# Antibody variants against a Type I restriction enzyme R protein N-terminal domain-containing protein

The target is a bacterial Type I restriction enzyme R protein N-terminal domain-containing protein.

Target sequence: MRATIFDPVRRKRVALTPEEDVRQQLIKMLSQERGYPLALMTCEFSIILNGRSFRGDLVIHSREGMPVMIAECKAPYIKLTRETFDQILTYNASLGVKHILLTNGRDTYFASLNVESGKFEYKSEIPDYNELSQK

Starting antibody Fv, with heavy (H:) and light (L:) chains each numbered sequentially: VH: QVQLVQSGAEVKKPGASVKVSCKAFGYTFTDHSMHWVRQAPGQGLEWVGWIDPEDGFTNYAQKFQGRVTMTRDTSISTAYMELSRLRSDDTAVYYCARDNVDLNSLDIWGQGTMVTVSS VL: DIQMTQSPSSVSASVGDRVTIACRASESIGLDLNWYQQRPGKAPQLLIYAADILHSGVPSRFSGSGSGTDFTLTINSLQPEDFATYYCQQYYGETGTFGGGTKLEIK

A model of the two together, with the target as the first chain:
């Protein structure tokens, strides 16, 4: 029998893989340390924006229900590169989601859309939810 | 239009079993876990357990381990809770409630099923 | 398990009053706190989720606030139909734990 972990976002037990462990640690940190409500998180959510379909690994919504952050989780043995993150940023710029996160549990990339320049800016810290939802 | 309809009241003797049903309407039954919550007369809400109707996985409160069995029949969108070896302190209204994953809450509740255990 | 302590256990108030009900968690639950209303003889109904988001159809006189361990439900301008028992619930864990309830009686 495969090991399982409770997923508070999907409200069920899921298979515990290395990637899932990273996702669950991210959910825990966002919820418990940064004040992100679980009700505003969705796993593997299909987003249709301006006629395009995108499936986000973990999607954070504003209190109004709009996607405001997409987070992608990778297993710890997957090397993350700036080039890969820049490709993710380019793709997501067309979707209008303001915040993008990529993590493998060891390294984390986070960027926010600068409204004046129209470009993503790398950030050193993930903001609290109230800072995120106000932008 | 979205609703949960439960089976009728039951009167049982100590040592018997009771099986309460909860039929779901107006949503995809397998998309949301079903919780069971009970309320003794004049008392607060007590969680009994939940079932994932997609695969039948269950999680029970420790107090009920070994006495409760939750099942479902997806062909008729119905969840069941069976409680065995009943005793008088099991007298309560038993509710089913939908765990709405989009709201992270129990958003729709059944009307409740009174189970009375008396000698 | 996370323990939820609710206070007061009961309160009497008049129509038009502002009523505040408190809920405390034994450890931080972030914003993952729900409020339910149970009118006499009825099933509970969802009132507020994620600490401060009103469920569809809930009047704006209800509001929630707080984070971490301390939460508050406020009813502004109390109405006769608000006579009910109110429960908080933590909903981070696998087993959503309820508070003991607060019975609101209208004078």
């Amino acid at each position: 029998m495969r090991a399982t972990i409770f997923d508070p976002v999907r409200r069920k037990r899921v298979a515990l893989t290395p990637e899932e462990d990273v996702r669950q640690q991210l959910i825990k940190m966002l919820s418990q340390e940064r004040g992100y409500p679980l009700a505003l998180m969705t796993c593997e959510f299909s987003i249709i924006l301006n006629g395009r379909s995108f499936r986000g690994d973990l999607v954070i919504h504003s209190r109004e229900g709009m996607p405001v952050m997409i987070a992608e989780c990778k297993a710890p043995y997957i090397k993350l590169t700036r080039e890969t993150f820049d490709q993710i940023l380019t793709y997501n710029a067309s979707l209008g989601v303001k915040h993008i996160l990529l993590t493998n549990g060891r390294d984390t990339y986070f960027a926010s859309l600068n409204v004046e320049s129209g470009k993503f800016e790398y950030k050193s810290e993930i903001p609290d939810y109230n800072e995120l939802s106000q932008k | 239009q979205v609703q949960l309809v439960q089976s009728g009241a039951e009167v049982k003797k100590p040592g018997a079993s009771v099986k309460v049903s909860c039929k779901a309407f107006g949503y995809t039954f397998t998309d949301h876990s079903m919780h069971w919550v009970r309320q003794a007369p004049g008392q607060g809400l007590e969680w009994v357990g939940w079932i994932d109707p997609e695969d039948g996985f269950t999680n029970y409160a420790q107090k009920f381990q070994g006495r409760v069995t939750m099942t479902r029949d997806t062909s008729i969108s119905t969840a069941y809770m069976e409680l065995s070896r009943l005793r008088s302190d099991d007298t309560a209204v038993y509710y089913c409630a939908r765990d709405n994953v989009d709201l992270n809450s129990l958003d729709i509740w059944g009307q409740g099923t009174m189970v009375t255990v008396s000698s | 398990d996370i323990q939820m302590t609710q206070s007061p256990s009961s309160v009497s108030a008049s129509v038009g009053d502002r009523v505040t009900i408190a809920c405390r968690a034994s450890e931080s639950i972030g914003l993952d706190l729900n409020w339910y209303q149970q009118r006499p003889g009825k099933a509970p109904q969802l009132l507020i989720y994620a600490a401060d988001i009103l469920h569809s159809g809930v009047p704006s006189r209800f509001s929630g606030s707080g984070s971490g361990t301390d939460f508050t439900l406020t009813i502004n301008s109390l109405q006769p139909e608000d006579f009910a028992t109110y429960y908080c619930q933590q909903y981070y864990g696998e087993t959503g734990t309820f508070g003991g309830g607060t019975k609101l009686e209208i004078k």

Every structure and outcome here is a computed prediction, and none comes from measurement.

## H:Phe57→Asp

Problem: After H:Phe57→Asp, is the binder predicted to attach better than the starting design, our first reference?

Solution: Yes, it is predicted to attach better. In CDR-H2, H:Phe57 rests against target Arg13 but cannot balance its positive charge. Aspartate keeps the contact and adds a salt bridge, while neighbouring H:Thr58 gains a backbone hydrogen bond to the same arginine. These polar interactions plausibly explain the gain. This variant becomes the reference.

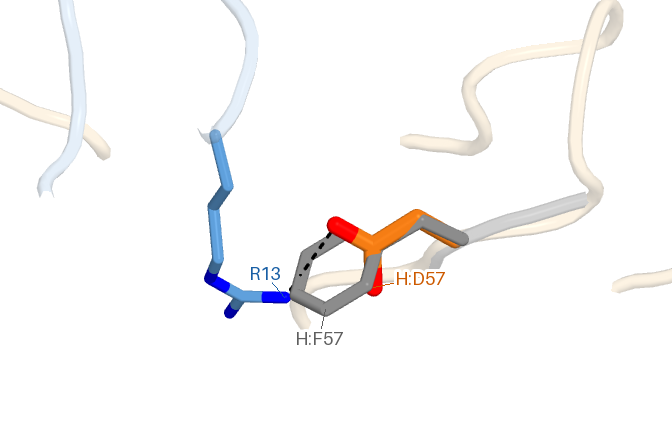
H:Phe57→Asp beside target Arg13, with the old side chain gray, the new one orange and the target blue. Dashes in these pictures mark polar contacts in a single prediction; the text goes by what most predictions agree on, which may be fewer bonds.

## H:Asp52→Glu

Problem: Is H:Asp52→Glu expected to increase affinity for the target?

Solution: No; little change is expected. H:Asp52, in CDR-H2, only grazes target Lys12, whereas the longer glutamate lies against it. The charge is the same, and the extra reach apparently adds little. The reference keeps aspartate.

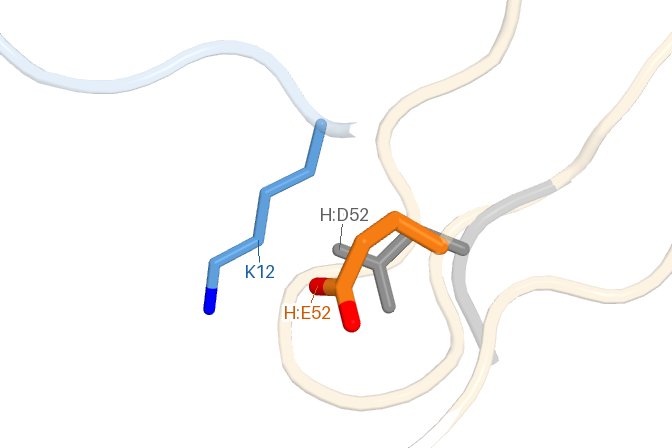
H:Asp52→Glu beside target Lys12.

## H:Asn104→Tyr

Problem: Does H:Asn104→Tyr cost us anything in predicted binding?

Solution: Yes, a great deal of predicted binding is lost. H:Asn104, in CDR-H3, sits against target Leu38 and Ala39. With tyrosine, the complex cannot be modelled reliably, so its contacts are unknown. A large aromatic ring may simply not fit where the compact amide does. The reference stands.

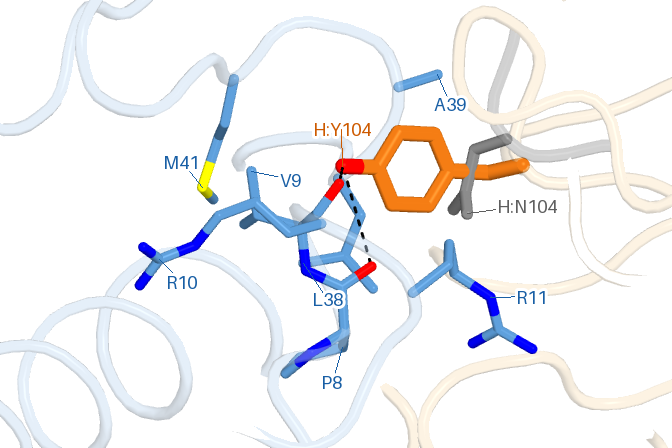
H:Asn104→Tyr among target residues including Arg11, Leu38 and Ala39.

## L:Glu94→Arg

Problem: What is the binding verdict on L:Glu94→Arg?

Solution: Unfavourable: much weaker binding is predicted. L:Glu94, in CDR-L3, leans on target Phe6 and forms a salt bridge with target Arg13. The arginine variant has no dependable bound structure. Reversing the charge removes the acidic partner of target Arg13 and probably sets positive side chains against each other. Glutamate stays.

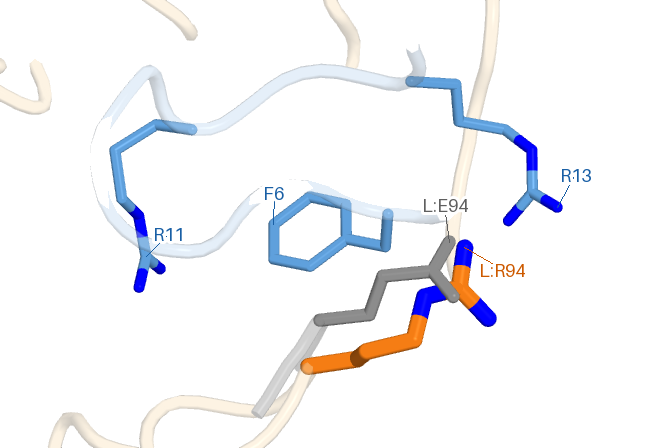
L:Glu94→Arg with target Phe6, Arg11 and Arg13.

## L:Ile53→Val

Problem: What is the verdict on L:Ile53→Val?

Solution: Unfavourable, with far weaker predicted binding. L:Ile53, in CDR-L2, makes a hydrophobic contact with target Leu40. Valine is similar but one carbon smaller, and with it the binder's placement becomes uncertain. Shorter reach toward that leucine is a possible cause, though the contacts hardly explain so large an effect. The reference is unchanged.

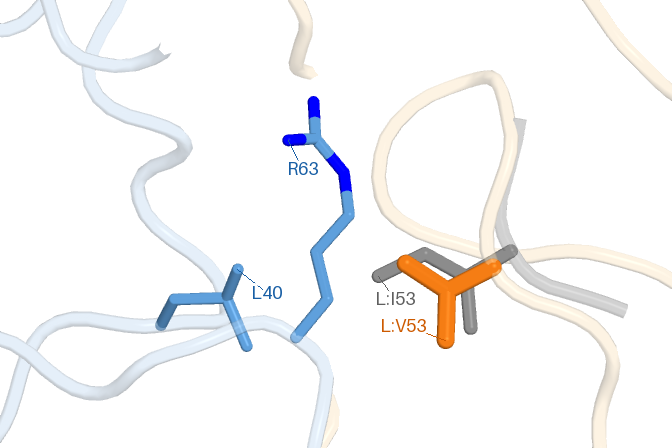
L:Ile53→Val with target Leu40 and Arg63.

## H:Ser33→Glu

Problem: After H:Ser33→Glu, is the binder predicted to attach better than before?

Solution: No, it is predicted to attach much less well. H:Ser33, in CDR-H1, brushes target Arg11. Glutamate might seem a natural partner for that arginine, but no trustworthy complex emerges. H:Asp99 already pairs with it in the starting design, so a larger, acidic neighbour may bring crowding and surplus charge. Serine is retained.

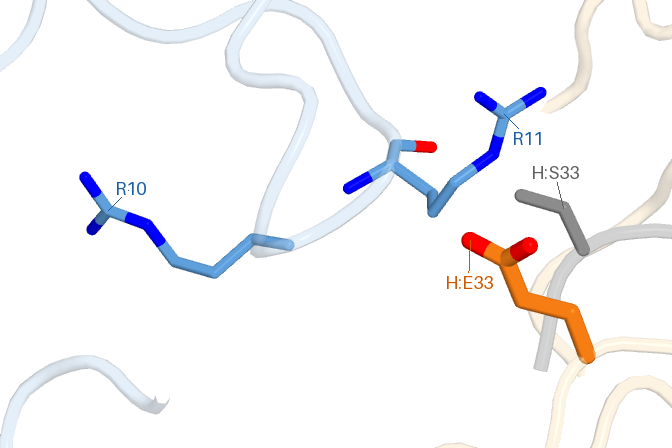
H:Ser33→Glu with target Arg10 and Arg11.

## H:Asp102→Arg/L:Ile29→Thr

Problem: Is H:Asp102→Arg/L:Ile29→Thr expected to increase affinity?

Solution: Yes, an increase is expected. In CDR-H3, H:Asp102 skims target Ala39, and arginine lightly touches both that residue and target Thr42. In CDR-L1, L:Ile29 has no persistent target contact, while threonine just reaches target Ser31. Nearby, L:Leu31 gains a contact with target Gly35.

The altered charge or a small adjustment of CDR-L1 could be responsible, but the replacements arrive together, so neither can take the credit. Both are carried into the new reference.

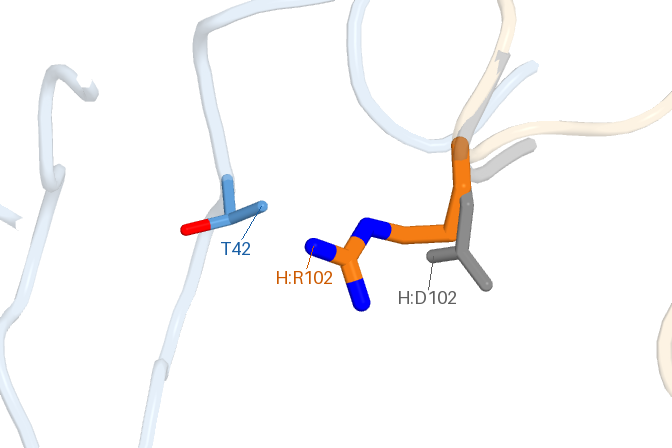
H:Asp102→Arg beside target Thr42.

## L:Asp32→Leu

Problem: Does L:Asp32→Leu cost us anything in predicted binding?

Solution: Yes, the predicted loss is large. L:Asp32, in CDR-L1, nestles against target Leu38 and hydrogen-bonds to its backbone. The leucine variant cannot be placed on the target with confidence. A hydrocarbon side chain cannot accept that hydrogen bond, and may leave a backbone group covered but unpaired. The reference keeps aspartate.

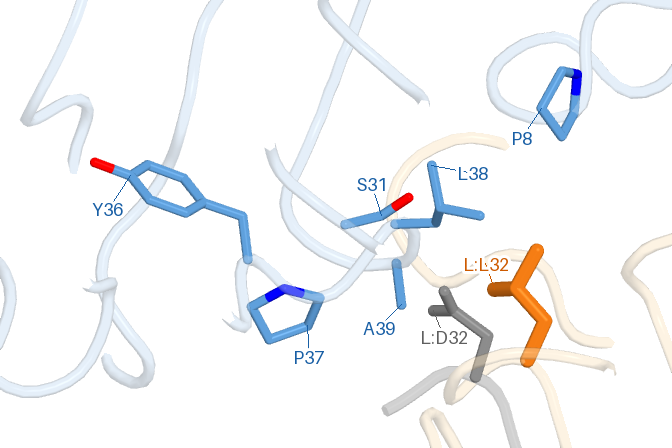
L:Asp32→Leu among target residues including Ser31, Pro37 and Leu38.

## L:Ile53→Ala

Problem: What is the binding verdict on L:Ile53→Ala?

Solution: Unfavourable: computed binding is far weaker. Alanine removes most of the side chain that meets target Leu40, and the bound arrangement is unresolved. Together with the valine result, this suggests that the position needs isoleucine's full hydrophobic reach. Isoleucine stays.

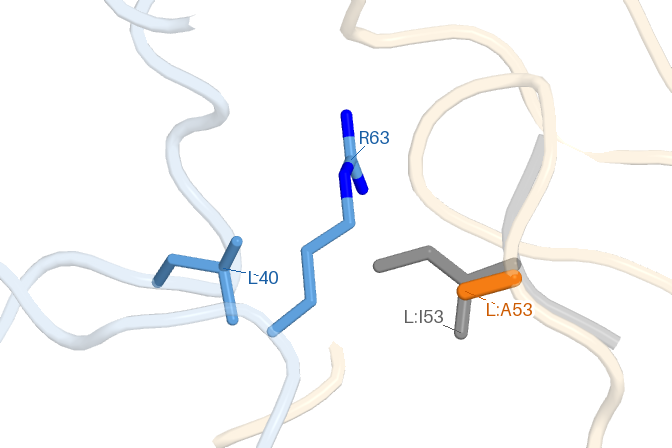
L:Ile53→Ala with target Leu40 and Arg63.

## L:Asp32→Thr

Problem: What is the verdict on L:Asp32→Thr?

Solution: Unfavourable, with much weaker binding expected. Threonine can form hydrogen bonds, yet like leucine it yields no reliable complex. Polarity alone therefore seems insufficient. The bond to the backbone of target Leu38 probably depends on the shape and charge of aspartate's carboxylate, which both alternatives lack. The reference stands.

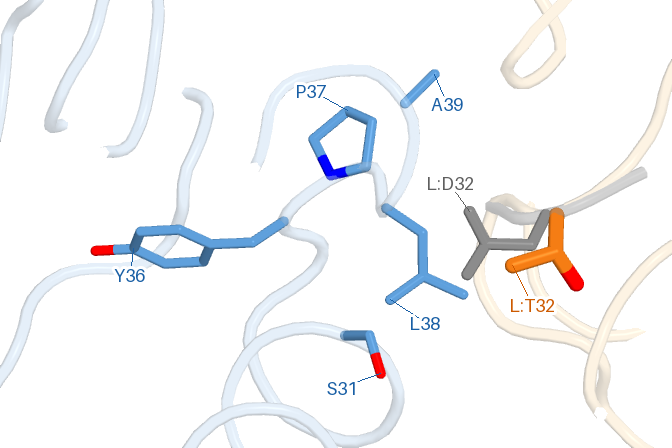
L:Asp32→Thr with target Ser31, Tyr36, Pro37, Leu38 and Ala39.

## L:Glu94→Ile

Problem: After L:Glu94→Ile, is the binder predicted to attach better than the reference?

Solution: No, it is predicted to attach far less well. Isoleucine preserves the contact with target Phe6 but gives up the salt bridge to target Arg13. H:Thr58 also loses its backbone hydrogen bond to that arginine, and H:Asn104 no longer rests on target Leu38. Since both arginine and isoleucine fare badly, negative charge appears to be what this position needs. Glutamate is retained.

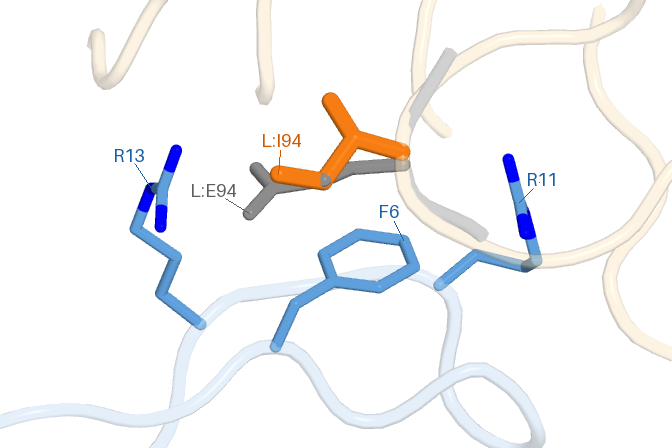
L:Glu94→Ile with target Phe6, Arg11 and Arg13.

## L:Leu31→Val

Problem: Is L:Leu31→Val expected to increase affinity?

Solution: Yes, higher affinity is expected. At this CDR-L1 position, leucine and valine both lie against target Gly35 and Pro37, so the contacts alone do not explain the gain. Perhaps the shorter, less flexible valine fits this target loop more easily while still offering a nonpolar surface. This variant becomes the reference.

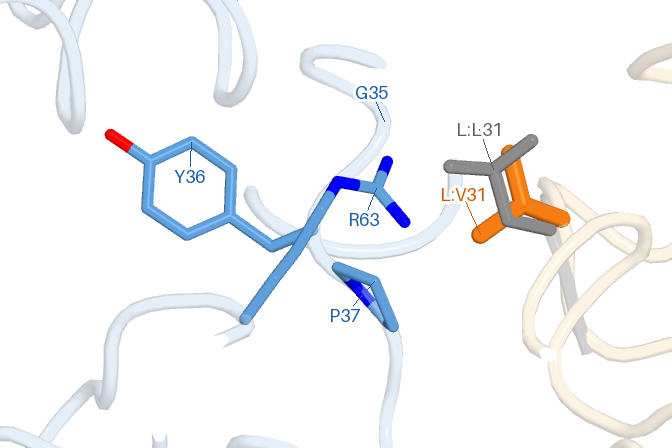
L:Leu31→Val with target Gly35, Tyr36, Pro37 and Arg63.

## H:Asp55→Glu

Problem: Does H:Asp55→Glu cost us anything in predicted binding?

Solution: No real cost; predicted binding holds. Neither acid makes a lasting target contact from this CDR-H2 position. Nearby, however, H:Asp57 loses its packing and salt bridge with target Arg13, and H:Thr58 loses its backbone hydrogen bond. The contacts do not explain why these losses are tolerated, which cautions against reading too much into any one modelled interaction. The reference is unchanged.

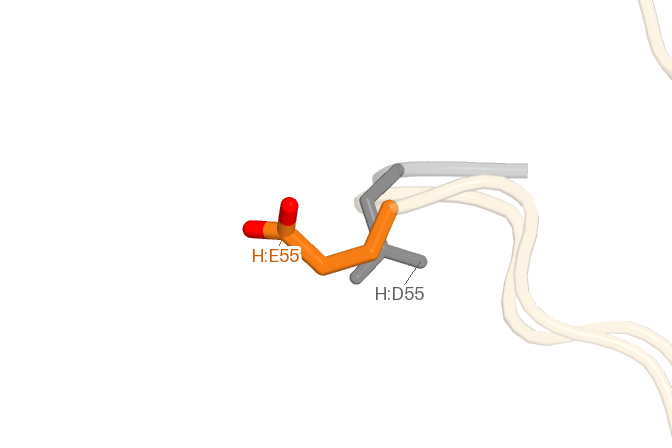
H:Asp55→Glu, with no target residue near enough to be drawn.

## L:Val31→Asp

Problem: What is the binding verdict on L:Val31→Asp?

Solution: Unfavourable: modelled binding is much weaker. Valine covers target Gly35 and Pro37, whereas aspartate only grazes target Ser31 and Gly35. Hydrogen bonds from L:Ser28 to target Gln32 and from L:Asp32 to target Ser31 disappear.

L:Asp32 and L:Ala50 now meet target Pro37, and L:Asp32 bonds to the backbone of target Ala39, but these additions do not compensate. A charged group probably suits this patch less than nonpolar leucine or valine does. Valine stays.

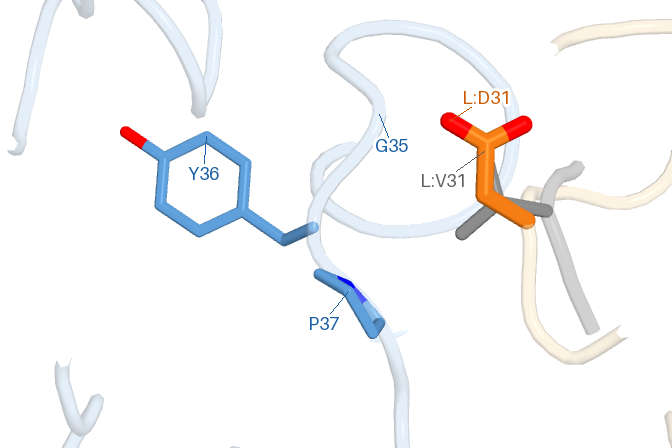
L:Val31→Asp with target Gly35, Tyr36 and Pro37.

## H:Ser33→Asp

Problem: What is the verdict on H:Ser33→Asp?

Solution: Unfavourable, with weaker predicted binding. Serine's light touch on target Arg11 is lost, and aspartate finds no stable target partner. In CDR-H2, H:Trp50 and H:Asp57 lose their packing against target Phe6 and Arg13 respectively, and H:Glu54 loses its salt bridge to target Lys12.

Meanwhile, L:Asp32 and L:Ala50 gain contact with target Pro37, and L:Asp32 hydrogen-bonds to the backbone of target Ala39. The binder may be tilting toward its light chain. Aspartate does less harm than glutamate, but both results suggest a preference for a small, neutral residue. The reference keeps serine.

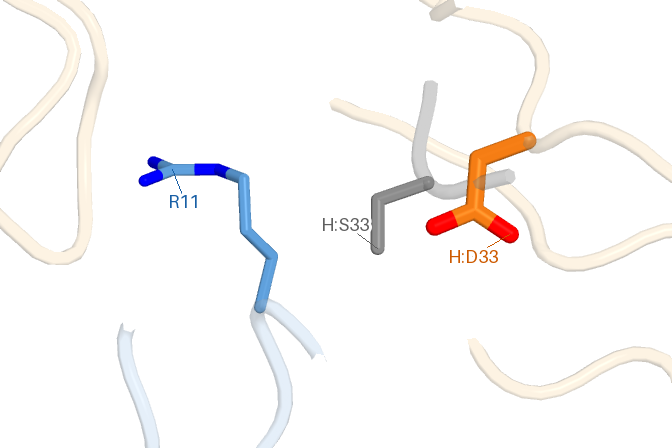
H:Ser33→Asp beside target Arg11.

## H:Asp99→Trp/L:Glu94→Leu

Problem: After H:Asp99→Trp/L:Glu94→Leu, is the binder predicted to attach better than before?

Solution: No, it is predicted to attach much less well. H:Asp99, in CDR-H3, lies against target Arg11 and forms a salt bridge with it, while L:Glu94 contacts target Phe6 and pairs with target Arg13. The variant gives no credible bound structure. Neither new side chain can form a salt bridge, and tryptophan adds considerable bulk. These are likely causes, but the share of each replacement cannot be separated. Neither is kept.

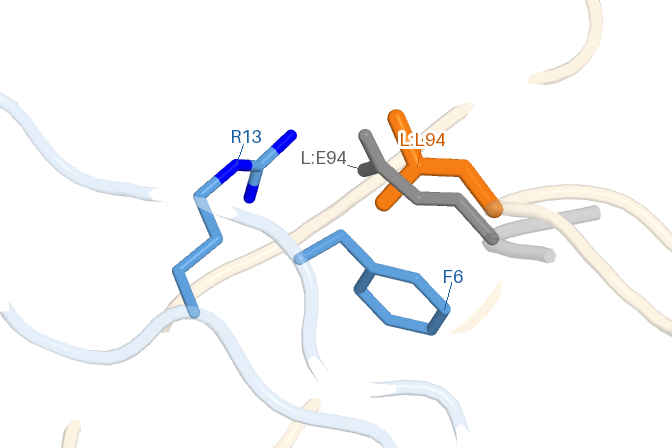
L:Glu94→Leu with target Phe6 and Arg13.

## H:Phe57→Asp/H:Asp102→Arg/L:Ile29→Thr/L:Leu31→Val

The best design in the series carries these four replacements. It is predicted to bind far better than the starting design, and its interface is modelled with confidence.

Final sequence: VH: QVQLVQSGAEVKKPGASVKVSCKAFGYTFTDHSMHWVRQAPGQGLEWVGWIDPEDGDTNYAQKFQGRVTMTRDTSISTAYMELSRLRSDDTAVYYCARDNVRLNSLDIWGQGTMVTVSS VL: DIQMTQSPSSVSASVGDRVTIACRASESTGVDLNWYQQRPGKAPQLLIYAADILHSGVPSRFSGSGSGTDFTLTINSLQPEDFATYYCQQYYGETGTFGGGTKLEIK

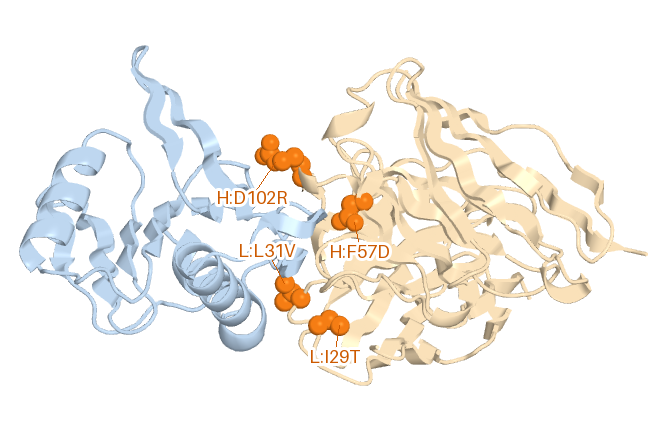
The whole final complex, with the target pale blue, the binder pale orange and the side chains that differ from the start as orange spheres.

## What this target wants from a binder

The predictions favour acidic side chains facing the target's basic strand. H:Asp99 pairs with target Arg11, H:Asp52 and H:Glu54 with target Lys12, and H:Asp57 and L:Glu94 with target Arg13. Backbone hydrogen bonds from H:Thr58 and L:Gly93 support these pairs. Around them, H:Trp50 covers target Phe6, while H:Val101 and L:Tyr91 lie against target Arg11.

Along the target loop from Gly35 to Leu40, they favour closely fitted side chains: compact, nonpolar L:Val31, the full length of L:Ile53, modestly sized H:Asn104, and the carboxylate of L:Asp32 for the backbone of target Leu38. L:Tyr49 and L:Tyr92 add aromatic packing, L:Ser28 hydrogen-bonds to target Gln32, and L:Asp52 pairs with target Arg63, although no variant tests these. H:Arg102 and L:Thr29 are supported only as a pair.

The predictions argue against acids at H:Ser33 or L:Val31, a bulky ring at H:Asn104, shortening L:Ile53, and removing the carboxylate of L:Asp32 or L:Glu94. Lengthening H:Asp52 or H:Asp55 brings no expected benefit. Negative charge appears to help where it can reach a free partner, and simply being near an arginine is not enough.